A nanobody against a Pseudomonadaceae lipoprotein, mutant by mutant

The target is a Pseudomonadaceae protein containing an ABC-type transport auxiliary lipoprotein component domain. The binding site consists mainly of strands and loops, with a short stretch of helix.

Target sequence: MAFPRKIMLAAAVLLLAACRSDPIQFHTLSPTSTSAQSASAVQRGNVEVQIETISIPPQVDRQQIVVRQSDSSLAILEGHWWGASLVDEMRSALAQQLPDQGAARKVSVRLDVQRLDSLPGQYALIDVNWRLRDLDTDARPLLYCRSRLQTAAGVSIDEIVIAHQQNLRQLAAEITQAASNTAWRCSSSS

Starting nanobody: QVQLVESGGGLVQAGASLRLSCAASGSFSSSPLYVMGWYRQAPGKQRELVAAILTIYGEENYADSVKGRFTISRDRAKNMVYLQMNSLKPEDTAVYYCNFGNYIDSKFILSWGQGTQVTVSS

Numbering runs sequentially along each chain, without an antibody scheme. All structures and outcomes here are model predictions, untested by experiment. Each mutant is built from, and compared with, the baseline: the best design so far. Mutated residues are always the binder's.

Problem: Leu33 in CDR1 rests against the target's Gln69. What does L33I do?

Solution: It comes out ahead in the prediction and becomes the baseline. Ile33 makes no lasting target contact, so the contacts do not explain the gain.

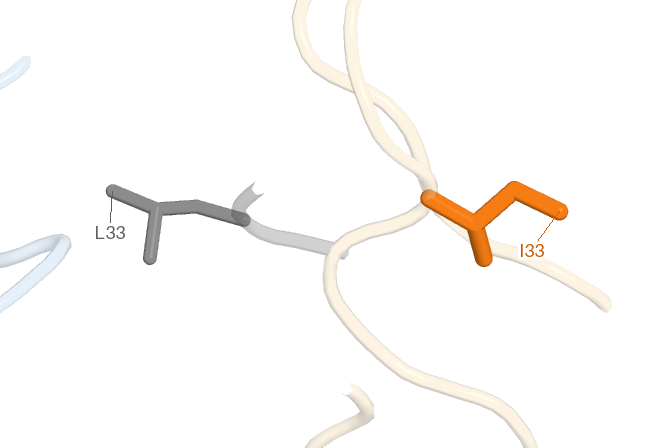
L33I, with the old binder overlaid on the new pose and the old side chain gray, the new orange and target residues blue, though none is near enough to draw here. These views use one predicted model apiece and draw its polar contacts as dashes; some don't hold up in repeat predictions, and the text doesn't count them.

Problem: Pro32 (CDR1) and Ile56 (CDR2) have no persistent target contacts. In CDR3, Lys107 grazes the target's Asp22, Leu77 and Gly79, while Phe108 lies against its Leu77, Pro120, Val155 and Ile157. How does P32I/I56E/K107R/F108Y fare?

Solution: The prediction puts it ahead, and all four mutations carry forward. Arg107 hydrogen-bonds to the target's Asp22 backbone. Tyr108 keeps the nonpolar contacts and bonds to the target's Val155 backbone, while its own backbone bonds to His80. Ile32 and Glu56 make no steady contact. The added bonds may help, but no mutation can be credited individually.

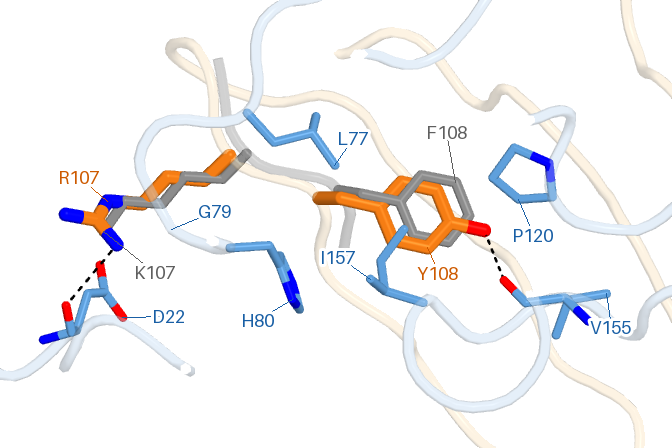
F108Y and K107R, with target residues including Asp22, Leu77, His80 and Val155.

Problem: Glu60 in CDR2 only brushes the target's Gln122. Does E60H matter?

Solution: The mutant falls behind and is dropped. His60 touches Gln122 just as lightly, leaving the cause unclear.

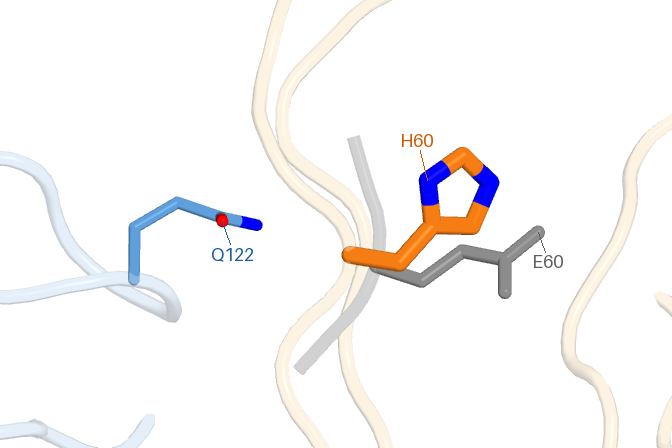
E60H beside the target's Gln122.

Problem: Asn61 in CDR2 bonds to the target's Gly121 and Ala153 backbones and touches Gln122. In CDR3, Tyr103 meets the target's Ala75 and Leu77, Tyr108 covers the patch around its Pro120, and Leu110 contacts its Val155 and Ser156. What follows from N61D/Y103D/Y108D/L110R?

Solution: It lands far behind, with no reliable predicted binding mode. Charges are costly to bury against nonpolar surfaces, a plausible cause, though the four effects cannot be separated.

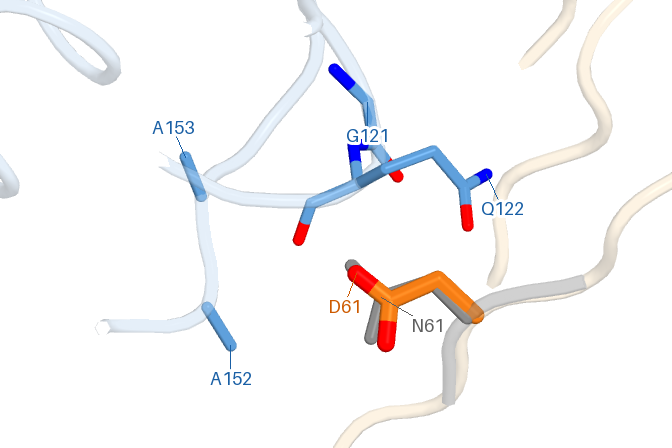
N61D, overlaid on the baseline pose, near the target's Gly121, Gln122 and Ala153.

Problem: Ser106 in CDR3 touches the target's Glu78, and their backbones are hydrogen-bonded. What happens with S106A?

Solution: The mutant comes out far behind, and the model cannot place it confidently. Alanine could make the same backbone bond, so perhaps the serine hydroxyl supports the loop's shape.

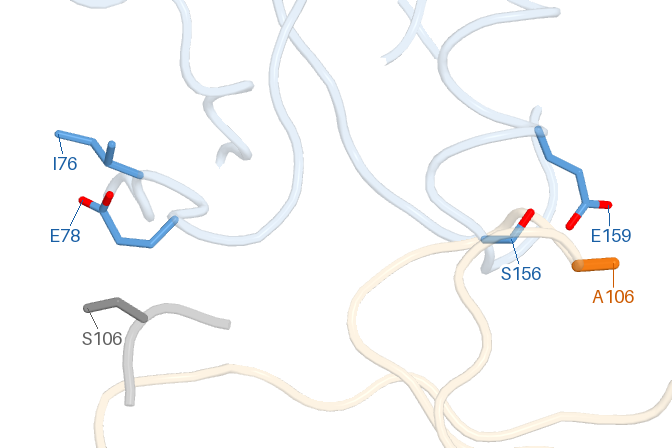
S106A, overlaid on the baseline pose, near the target's Ile76 and Glu78.

Problem: Asn99 in CDR3 sits against the target's Val155. How does N99G compare?

Solution: It trails by a wide margin and has no dependable pose. Glycine probably both leaves a gap beside Val155 and loosens the base of the loop.

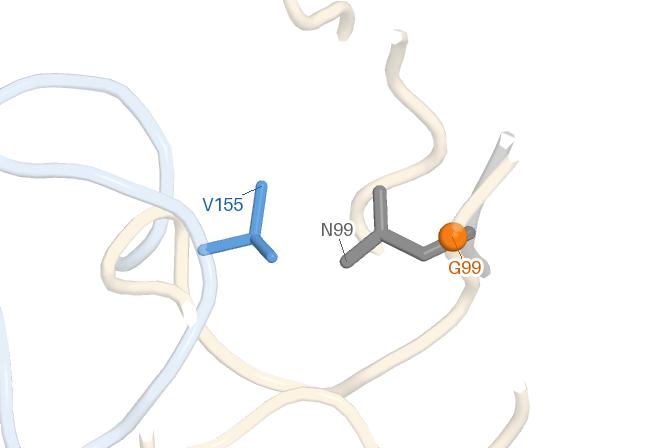
N99G, overlaid on the baseline pose, beside the target's Val155.

Problem: Ala52 in CDR2 touches the target's Gly121. Asn99 meets the target's Val155, Tyr103 its Ala75 and Leu77, and Tyr108 both touches and bonds to its Val155. Where does A52M/N99G/Y103G/Y108F end up?

Solution: Far behind in the prediction, without a trustworthy pose. N99G did that alone, so this says little about the other mutations.

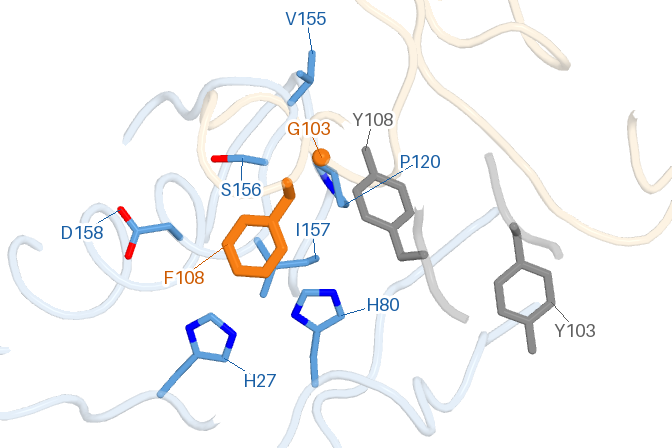
Y108F and Y103G, overlaid on the baseline pose, with target residues including His80, Pro120, Val155 and Ile157.

Problem: Ala52 offers just a methyl group beside the target's Gly121. What is the effect of A52F?

Solution: The prediction places it far behind. Phe52 meets the target's Val155 instead, and binder Tyr34 gains a bond to the Pro120 backbone. However, binder Leu49, Tyr57 and Glu59 lose their contacts with the target's Gly154, Ser70 and Gln122, respectively. The ring likely needs more room than is available and shifts the binder.

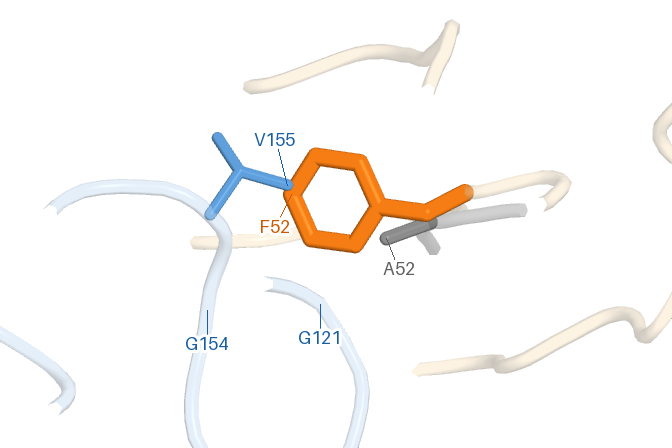
A52F with the target's Gly121, Gly154 and Val155.

Problem: Leu110 leans on the target's Val155 and Ser156. What about L110G?

Solution: This mutant finishes far behind, its placement uncertain. Removing the whole side chain may uncover that surface or make CDR3 too flexible.

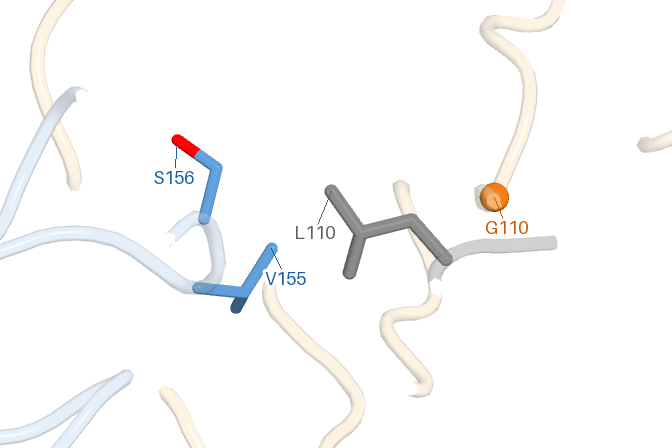
L110G beside the target's Val155 and Ser156.

Problem: Asn61 bonds to the target's Gly121 and Ala153 backbones and contacts Gln122. How does N61L do?

Solution: It comes out about level, and the baseline stays. Leu61 nestles against Gly121 and Gln122 without those bonds, and binder Arg107 loses its bond to the target's Asp22. A similarly sized side chain can apparently substitute close contact for hydrogen bonding here.

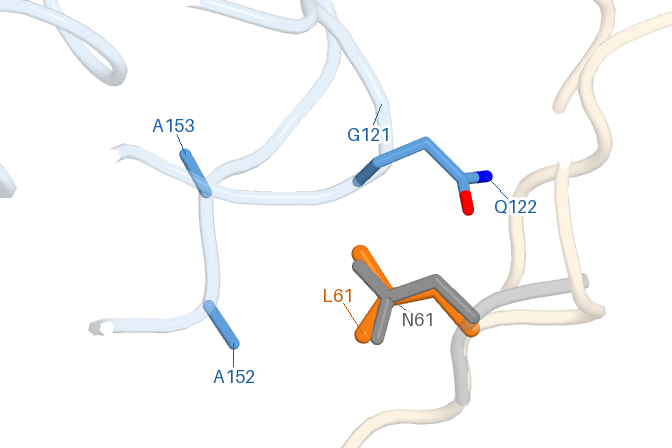
N61L near the target's Gly121, Gln122 and Ala153.

Problem: Tyr34 in CDR1 touches the target's Val67, Gln69 and Pro120 and bonds to its Arg68 backbone. The backbone of Glu59 in CDR2 bonds to the target's Gln122. What does Y34I/E59I bring?

Solution: It moves ahead in the prediction and becomes the baseline. Ile34 retains Gln69 and Pro120, while Ile59 keeps the backbone bond and now also lies against Gln122. Binder Ala52 gains a backbone bond to Gln122, and Leu54 reaches the target's Gln69 and Leu119. Some contacts with the target's Ala153, Gly154 and Glu159 disappear. Together the mutations seem to seat CDR2 more snugly, but neither is tried alone.

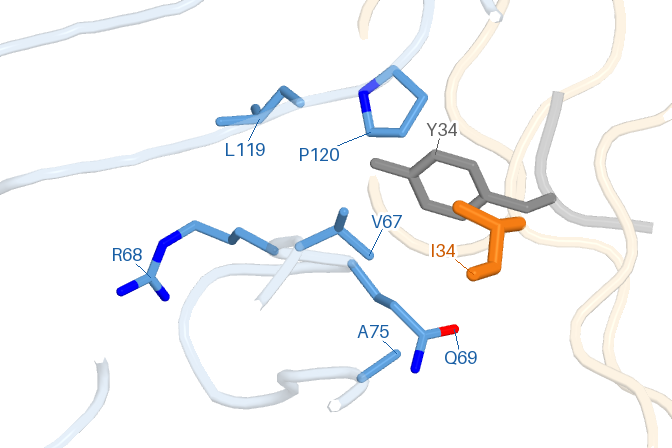
Y34I with target residues including Val67, Arg68, Gln69 and Pro120.

Problem: Ile34 touches the target's Gln69 and Pro120. In CDR2, Glu56 now bonds to its Ser70, and Tyr57 bonds to its Gln69 backbone and Asp71 while covering Ser70 and Leu119. Tyr103 spans the target's Ala75 to Leu77, bonding to the Ile76 backbone. How does I34L/E56D/Y57D/Y103I fare?

Solution: It drops far behind, and no convincing pose emerges. Losing both rings and putting acids near Asp71 could each contribute.

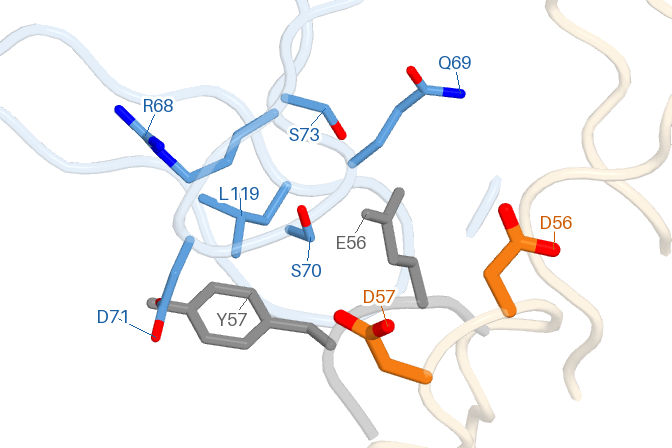
Y57D and E56D near the target's Gln69, Ser70, Asp71 and Leu119.

Problem: Tyr103 lies along the target's Ala75 to Leu77, whereas Ile109, also in CDR3, has no regular target contact. What results from Y103L/I109D?

Solution: The mutant is predicted far behind, with no settled binding mode. Leucine lacks tyrosine's reach and hydroxyl, but Asp109 might also disturb the loop.

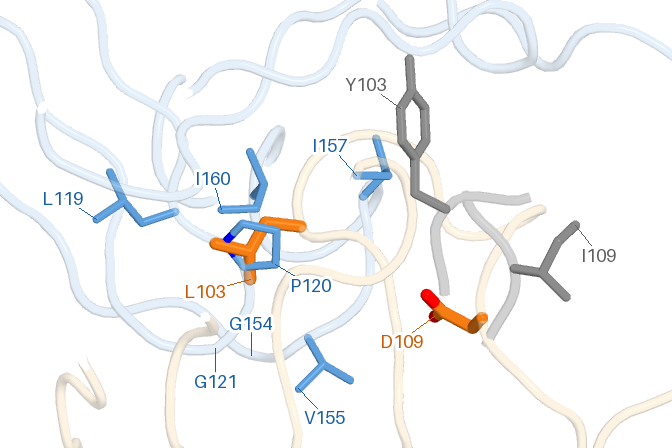
Y103L and I109D, overlaid on the baseline pose, with target residues including Pro120, Val155 and Ile157.

Problem: Leu110 still contacts the target's Val155 and Ser156. What does L110E change?

Solution: The prediction is roughly even, so the baseline remains. Glu110 touches only Ser156, and binder Glu56 loses its bond to the target's Ser70. Taken with L110G, this suggests that having a side chain here matters more than its being nonpolar.

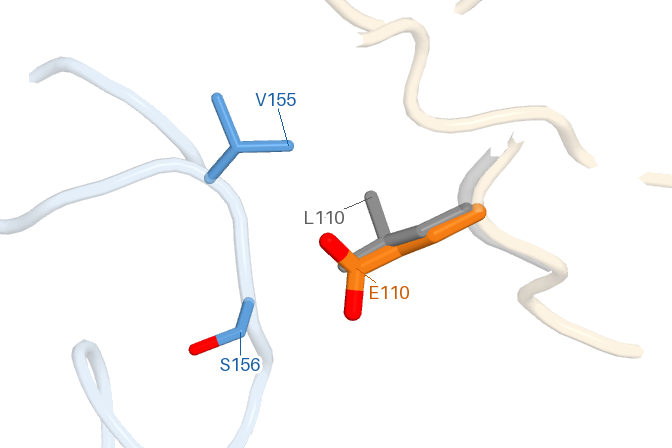
L110E beside the target's Val155 and Ser156.

Problem: Tyr103 covers the target's Ala75 to Leu77 and bonds to the Ile76 backbone. Arg107 bonds to the target's Asp22 backbone and touches Gly79. Where does Y103I/R107K land?

Solution: It comes out behind. Ile103 merely skims Ala75 and Leu77, and Lys107 does likewise at Asp22 and Gly79. The lost bonds and looser fit probably explain this, in unknown shares.

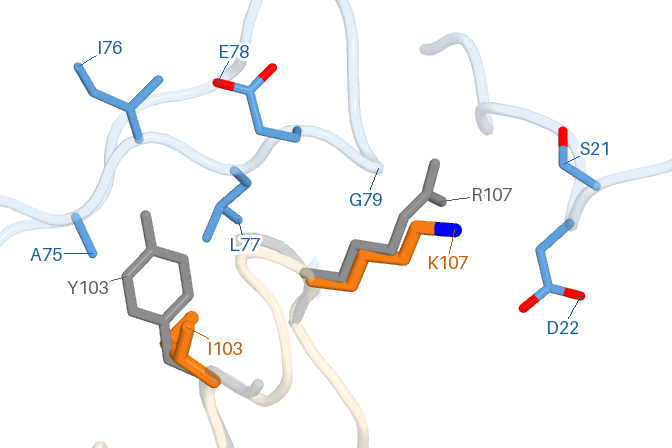
R107K and Y103I with target residues including Asp22, Ala75, Ile76, Leu77 and Gly79.

The best design therefore carries P32I/L33I/Y34I/I56E/E59I/K107R/F108Y. It comes out far ahead of the start in the prediction, with a confidently modelled interface.

Final nanobody: QVQLVESGGGLVQAGASLRLSCAASGSFSSSIIIVMGWYRQAPGKQRELVAAILTEYGIENYADSVKGRFTISRDRAKNMVYLQMNSLKPEDTAVYYCNFGNYIDSRYILSWGQGTQVTVSS

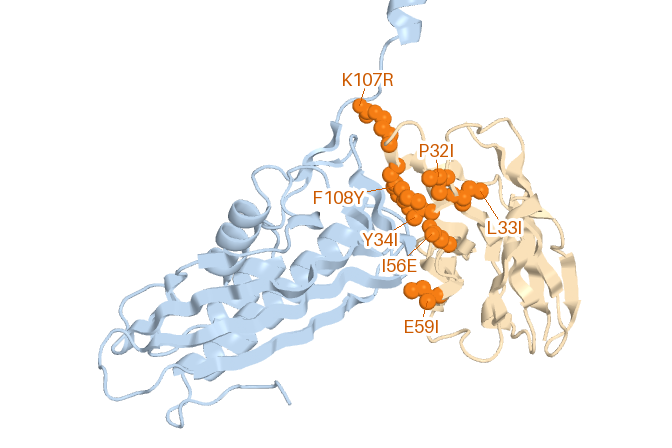
The final complex, with the target pale blue, the binder pale orange and side chains that differ from the start as orange spheres.

The predictions favor covering the target's nonpolar Leu77, Pro120, Val155 and Ile157 while hydrogen-bonding to nearby backbone. Binder Tyr108 does both, and framework Tyr39 bonds to Val155 and Glu159. The favored design also sets Tyr103 along the target's Ala75 to Leu77, Arg107 by Asp22, Glu56 and Tyr57 by Ser70 and Asp71, Ile34 by Pro120 and Ile59 by Gln122. The evidence for these mutated positions comes only from combined changes.

Single mutants give firmer guidance: the predictions favor a small residue at binder position 52 and keeping Glu60, Asn99 and Ser106. Position 61 accepts asparagine or leucine, and 110 leucine or glutamate. They argue against bulk at 52, glycine at 99 or 110, and, less certainly, replacing the interface tyrosines with smaller or acidic residues.